# Substitutions in a Minibinder Against a Phosphocarrier Protein

A histidine on a surface loop marks the binding site on the target, a phosphocarrier protein from Bacillota. Nearby helices display hydrophobic side chains alongside an arginine and a lysine. The binder is a helical miniprotein of 91 residues.

Target sequence: MKEEVFKVALETGLHARPAGILVKAAGAFKSRIELSAHGRTAPAKSIVGIMGLGAEKGDEVTVKAEGPDEEQAVKAMGAYLTGEKQ

Starting binder sequence: MKKKQQTQQATRRTLELIRKLARILARYDPEYGELFEQAVEEAPDDVERIIELLRKEIPHFIRERPDNITPQEQQELQQLLQEAEEAARQQ

Co-folded model of the target and the binder:
């Protein structure tokens, strides 16, 4: 199990389009991935759950992954949330 | 019970309104419309949550496309969203 907290750098927050990109990226991993914000938790592969977190720029999001690629999954989700992939 | 049947009808009506909204969004951005179609597929029993997401997203959608969405179509989106909210409250 791997867990890390990231600060959202996405200008619009985790809206439908960025959320859709994140959900698609999560699909590349075999690990069970969960994101948590504002006392809510959602599977990273759930578009309704991810948009429903209400994560805005500057918010902290906890990424938790459990599986064979858990470290890569956490790093990938974090890179997207923080905008480091730019 | 009659109340349960009315709730099921309201949910079905609400899903139809949500799908109509998604189709209008898809005219301007197919991926955006597809995301809300996926939301309906994923959580067909949680229409109130999907409507809340649409309420938050439609203003962002319009702001990102100031030249593409006519005032008439913006009003249609708002009207359908309001109808969906009213239908959901009958659950």
């Amino acid at each position: 199990m791997k867990e890390e907290v990231f600060k959202v750098a996405l200008e619009t927050g985790l809206h439908a389009r960025p959320a859709g990109i994140l959900v698609k990226a999560a699909g590349a991993f075999k690990s069970r991935i969960e994101l948590s914000a504002h006392g809510r938790t959602a599977p990273a592969k759930s578009i309704v759950g991810i948009m429903g977190l209400g994560a805005e720029k500057g918010d902290e999001v906890t990424v938790k992954a459990e599986g064979p690629d858990e470290e890569q999954a956490v790093k990938a989700m974090g890179a997207y949330l923080t905008g480091e992939k730019q | 019970m009659k109340k349960k049947q009315q709730t099921q009808q309201a949910t079905r009506r609400t899903l139809e309104l949500i799908r109509k909204l998604a189709r209008i969004l898809a005219r301007y951005d197919p991926e955006y419309g597809e995301l809300f179609e996926q939301a309906v597929e994923e959580a067909p029993d949680d229409v109130e949550r999907i409507i809340e997401l649409l309420r938050k997203e439609i203003p962002h959608f319009i702001r990102e496309r100031p030249d593409n969405i006519t005032p008439q179509e913006q009003q249609e989106l708002q009207q359908l969203l309001q109808e969906a909210e009213e239908a959901a409250r009958q659950q």

All structures and binding outcomes described here are computer predictions, not measurements.

At the start, binder helix 2 lays Y32, L35, F36 and Q38 across target A16, I47 and M51, while L53 of helix 3 meets target V48 and M51. Binder E42 and E57 form hydrogen bonds, and binder D29 and E31 pair with target R17. Each design modifies the best sequence so far, called the working design.

## Design 1: F to K at position 36, L to R at position 53

Changing F to K at position 36 and L to R at position 53 is predicted to diminish binding sharply. Binder F36 originally lies against target A16 and M51, and L53 against target V48 and M51. The altered binder cannot be placed reliably. Charges on this nonpolar patch are a likely cause, though the two effects cannot be separated. The starting sequence remains the working design.

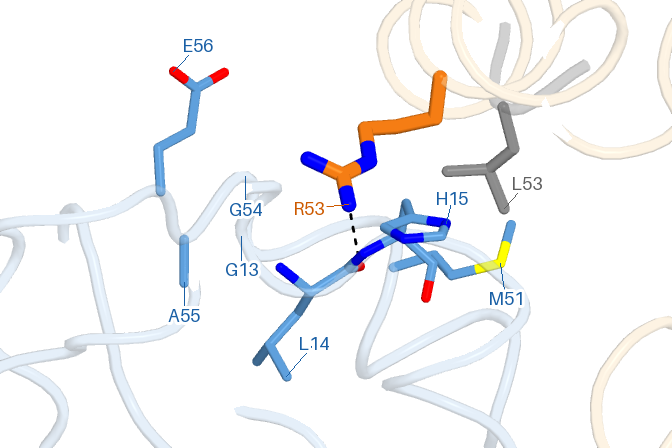
L to R at position 53 near target H15 and M51, with the old side chain gray, the new one orange and target residues blue. In every panel, a dashed line is a polar contact in that particular model; the discussion ignores those that don't recur across predictions.

## Design 2: L to A at position 35, D to E at 46, K to G at 56, H to V at 60

Together, these four substitutions are expected to help. In helix 2, A35 retains leucine's contacts with target A16 and I47, and in helix 3, V60 still meets target H15. The binder's loop residue E46 now grazes target V48, while position 56 makes no lasting contact either way. Binder D29 and Y32 settle against target R17, and E31 moves its salt bridge to target K24.

A smaller residue at 35 may let the helix sit closer, but no substitution is isolated. All four enter the working design.

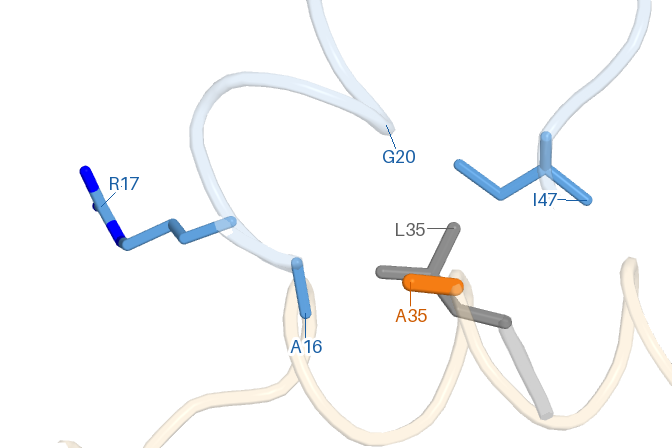
L to A at position 35, with target A16, R17, G20 and I47.

## Design 3: Q to K at position 8, Q to R at position 82

With these substitutions in helices 1 and 4, the modelled interaction is essentially unchanged. Neither position engages the target before or after, which probably explains why the added charges matter little. Neither is kept.

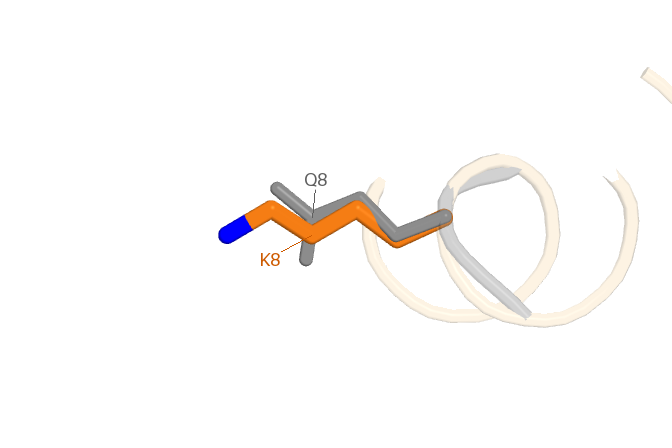
Q to K at position 8, with no target residue close enough to draw.

## Design 4: Q to M at position 38

Changing Q to M at position 38, in helix 2, is predicted to boost binding. Glutamine rests against target I47 alone, whereas methionine also reaches target V23 and K24. Its flexible, nonpolar chain plausibly suits these branched residues and the hydrocarbon stem of the lysine better than an amide does. M38 is carried forward.

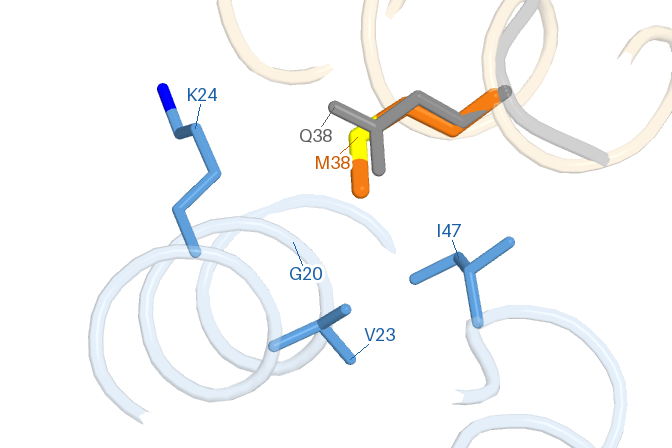
Q to M at position 38, with target G20, V23, K24 and I47.

## Design 5: A to L at position 39, I to V at position 51

This pair is expected to hurt. In helix 2, A39 only brushes target I47, V48 and M51, while leucine presses against them. Binder M38 gains target G20, but A35 loses target I47, F36 loses target M51 and E34 slips from target K24. Binder position 51, in helix 3, has no stable target contact with either side chain.

The cost could come from the rearranged interface or from poorer packing within the binder. The pair is not adopted.

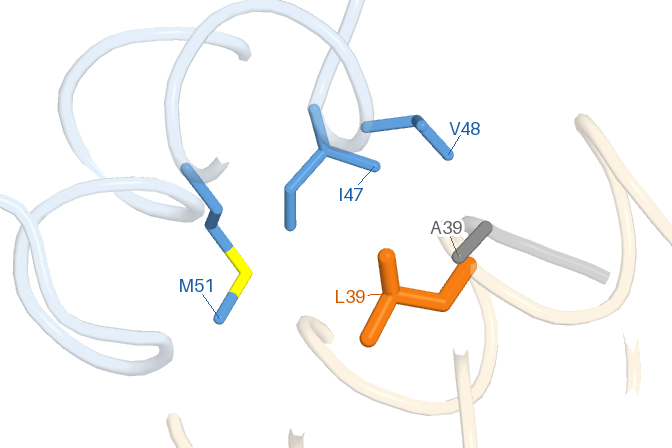
A to L at position 39, with target I47, V48 and M51.

## Design 6: E to S at position 57

Changing E to S at position 57, in helix 3, leaves predicted binding about the same. Glutamate hydrogen-bonds to target H15 and the backbone of target A16, whereas the short serine merely skims A16. The contacts do not explain why losing these bonds costs so little. The working design keeps E57.

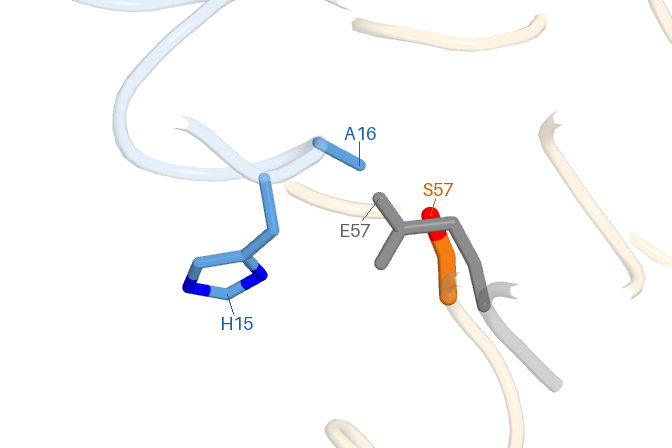
E to S at position 57, with target H15 and A16.

## Design 7: E to K at position 57

With E to K at position 57, the modelled interaction gets much weaker. Lysine still touches target H15 but makes none of glutamate's hydrogen bonds, and binder E31 and E34 lose contacts with target K24. Since serine also gives up the hydrogen bonds, the extra penalty probably reflects lysine's length or its positive charge near target R17. E57 stays.

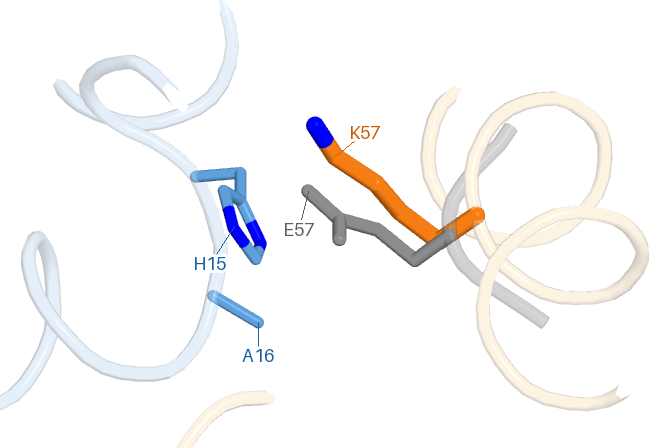
E to K at position 57, beside target H15 and A16.

## Design 8: E to T at position 42

Changing E to T at position 42, in helix 2, is predicted to diminish binding. Glutamate lies against target S46 and V48 and hydrogen-bonds to S46 and the backbone of target I47. Threonine makes only a glancing contact with I47, and the salt bridge from binder E31 to target K24 disappears. Threonine seems too short to reach glutamate's partners, and E42 is retained.

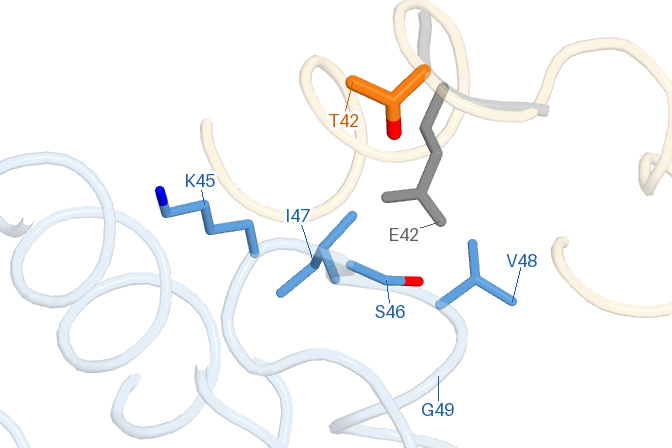
E to T at position 42, with target S46, I47 and V48.

## Design 9: A to Q at position 35

The design with A to Q at position 35 is expected to be a far weaker binder. Glutamine keeps alanine's contacts with target A16 and I47 and adds target G20, yet binder E31 and E34 lose contacts with target K24. A polar amide may be costly to bury in this close, nonpolar space, so an added contact need not be a gain. A35 remains.

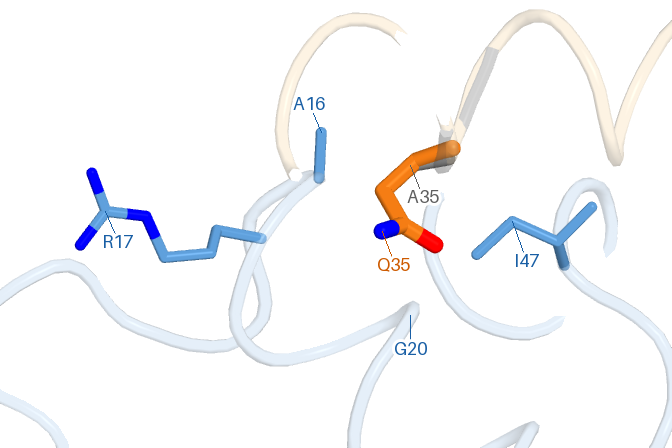
A to Q at position 35, with target A16, G20 and I47.

## Design 10: A to L at position 39, V to H at position 60

With this pair, the modelled interaction gets stronger. Leucine again turns light contacts with target I47, V48 and M51 into close packing. Binder M38 gains target G20, while A35 loses target I47 and F36 loses target M51. Binder V60 by now has no persistent contact, and the restored histidine lightly touches target T12 and H15.

Design 5 has the same leucine and the opposite outcome, so the accompanying substitution matters: H60 may help, binder V51 may hurt, or both. L39 and H60 join the working design.

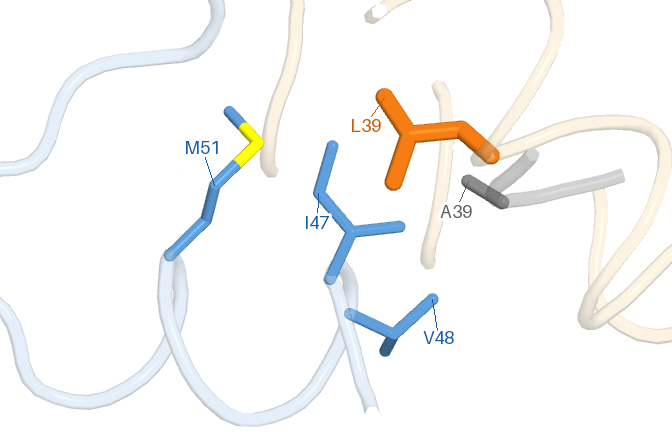
A to L at position 39, beside target I47, V48 and M51.

## Design 11: Y to W at position 32

Changing Y to W at position 32, in helix 2, is expected to hurt. Tyrosine lies against target R17, and tryptophan keeps that contact while adding target H15. The contacts alone do not account for the decline, though the larger ring may fit less comfortably. Y32 is kept.

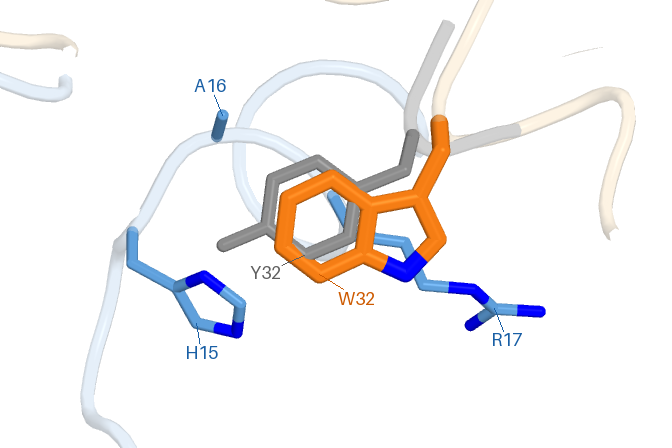
Y to W at position 32, with target H15, A16 and R17.

## Design 12: E to S at position 57

In the current working design, E to S at position 57 is predicted to diminish binding greatly. Serine preserves the hydrogen bond to the backbone of target A16 but loses the one to target H15. Binder H60 moves against that histidine, and M38 leaves target G20.

The same substitution is neutral in design 6, so the arrival of L39 and H60 appears to make the interface more dependent on glutamate. Tolerance in one sequence need not carry over to another. E57 stays.

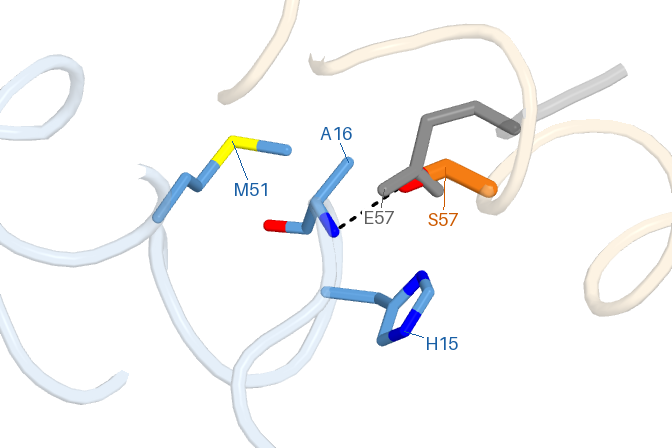
E to S at position 57, with target H15, A16 and M51.

## Design 13: E to D at position 34, A to M at 35, L to A at 53, E to N at 57

This combination is expected to give a much weaker binder. In helix 2, D34 preserves the salt bridge to target K24, and M35 extends beyond target A16 to G20 and I47. In helix 3, A53 keeps target M51 but loses V48, and N57 touches target A16 without glutamate's hydrogen bonds. Crowding at 35, thinner packing at 53 and lost bonds at 57 could each contribute. None is carried forward.

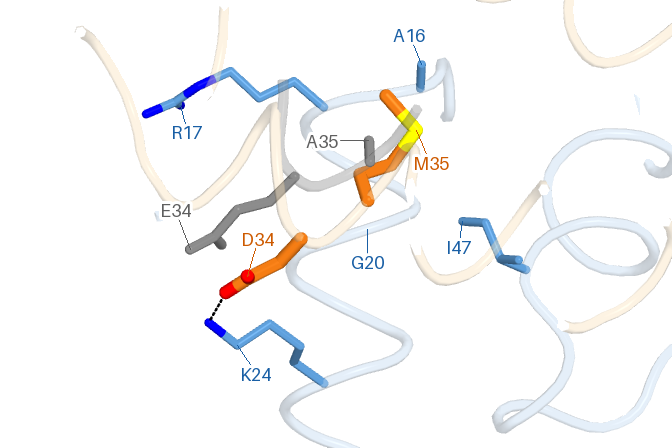
A to M at position 35 and E to D at position 34, with target A16, G20, K24 and I47.

## Design 14: Y to Q at position 32

Changing Y to Q at position 32 is expected to hurt severely. Glutamine hardly reaches target R17, and binder L53 loses target V48. An aromatic ring offers a flat face to an arginine side chain, which an amide probably cannot match. Taken with design 11, this suggests that both the ring and its size matter. Y32 remains.

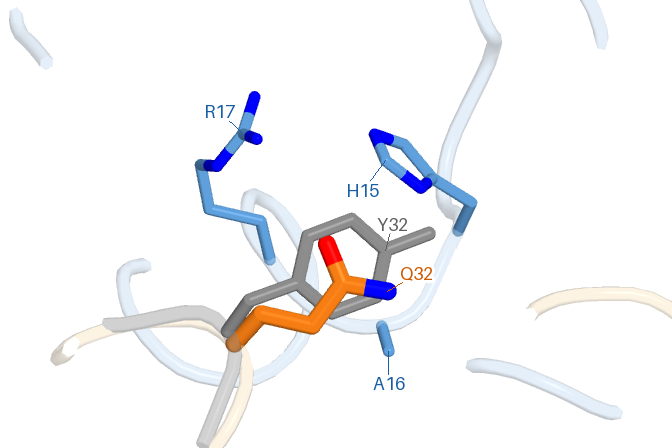
Y to Q at position 32, beside target H15, A16 and R17.

## Design 15: Q to E at position 72

Predicted binding holds steady with Q to E at position 72. Neither side chain at this helix 4 position keeps contact with the target, consistent with a site outside the interface. The working design is unchanged.

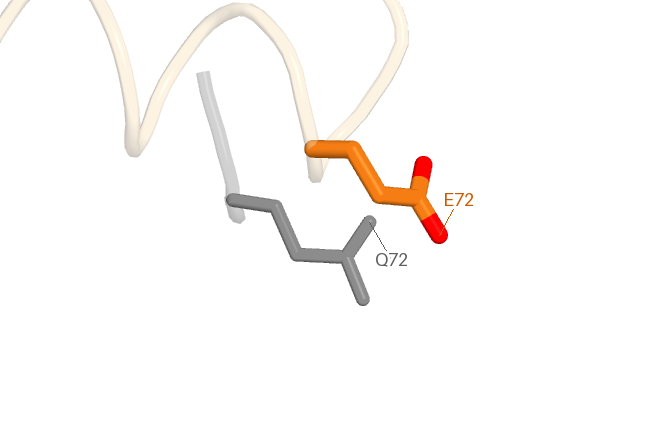
Q to E at position 72, with no target residue near enough to show.

## Design 16: R to S at position 49

With R to S at position 49, in helix 3, the modelled interaction gets weaker. Arginine grazes target V48 and G52, while serine reaches neither, and binder L53 also loses target V48. The long side chain may support neighboring packing despite its own faint contacts. R49 is retained.

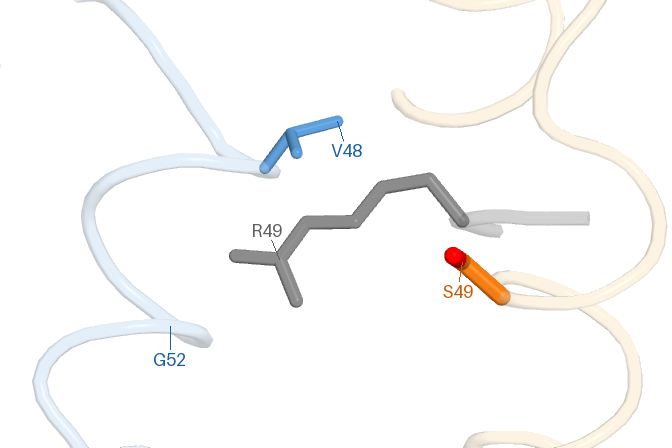
R to S at position 49, with target V48 and G52.

## Design 17: L to F at position 39

Changing L to F at position 39 is predicted to diminish binding markedly. Phenylalanine meets target I47, V48 and M51 just as leucine does, but binder E57 no longer rests against target H15. The bulky, rigid ring may shift the binder enough to disturb another part of the interface. L39 stays.

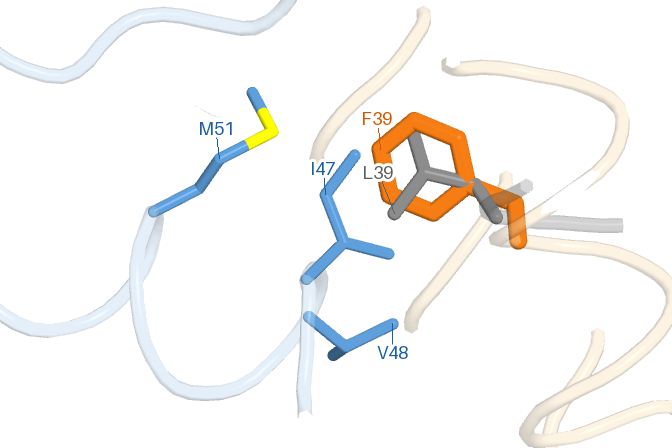
L to F at position 39, with target I47, V48 and M51.

## Design 18: Y to E at position 32, A to L at 35, L to V at 39, H to F at 60

These four substitutions make the modelled interaction far weaker. Binder E32 only skims target A16 and R17, despite a charge that complements arginine. Binder L35 adds target I47, V39 loses target M51, and F60 lies against target T12 without touching H15. Binder D29 loses its packing against target R17, and M38 leaves target G20 and V23. Helix 2 seems less well seated, although no single substitution can be blamed. None is kept.

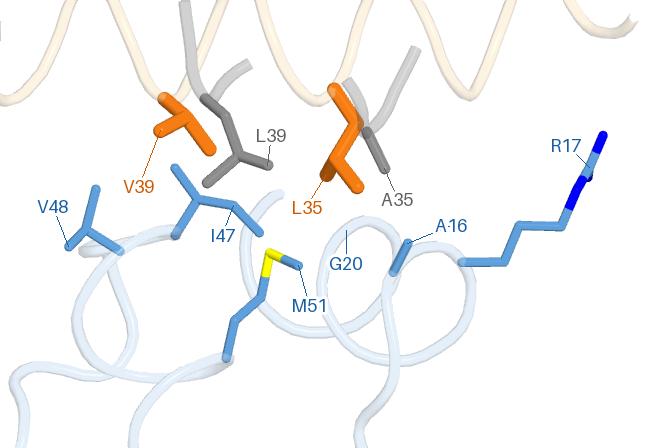
A to L at position 35 and L to V at position 39, with target A16, I47, V48 and M51.

## The final design

Design 10 is the best overall and is expected to be a far stronger binder than the start, with a confidently predicted interface. It carries A35, M38, L39, E46 and G56, while position 60 is back to its original histidine.

Final binder sequence: MKKKQQTQQATRRTLELIRKLARILARYDPEYGEAFEMLVEEAPDEVERIIELLRGEIPHFIRERPDNITPQEQQELQQLLQEAEEAARQQ

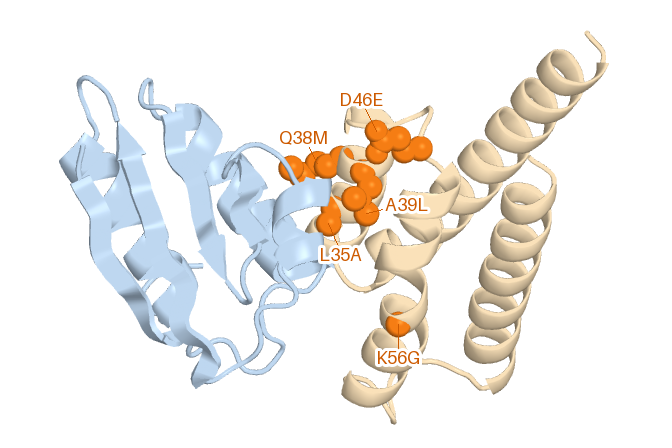
The final complex, with the target pale blue, the binder pale orange and side chains that differ from the start as orange spheres.

## What this target wants from a binder

The predictions favor a hydrophobic center of carefully sized side chains on binder helices 2 and 3. Methionine at 38 spans target G20, V23, K24 and I47, and is the only gain traced to a single substitution. Leucines at 39 and 53 cover target V48 and M51, and alanine at 35 fits against target A16, although the evidence for these comes partly from combined changes.

Around this center, the predictions favor tyrosine at 32 against target R17, and glutamates long enough to accept hydrogen bonds: E42 at target S46 and the I47 backbone, and E57 at target H15 and the A16 backbone. Acidic binder residues D29 and E34 pair with target R17 and K24, respectively, and arginine is preferred to serine at binder position 49.

The predictions disfavor positive charges at 36 and 53 together, lysine at 57, glutamine at 32 or 35, and the larger rings of tryptophan at 32 or phenylalanine at 39. They also disfavor shortening E42, or shortening E57 once L39 and H60 are present. The substitutions tried on helices 1 and 4 make little predicted difference.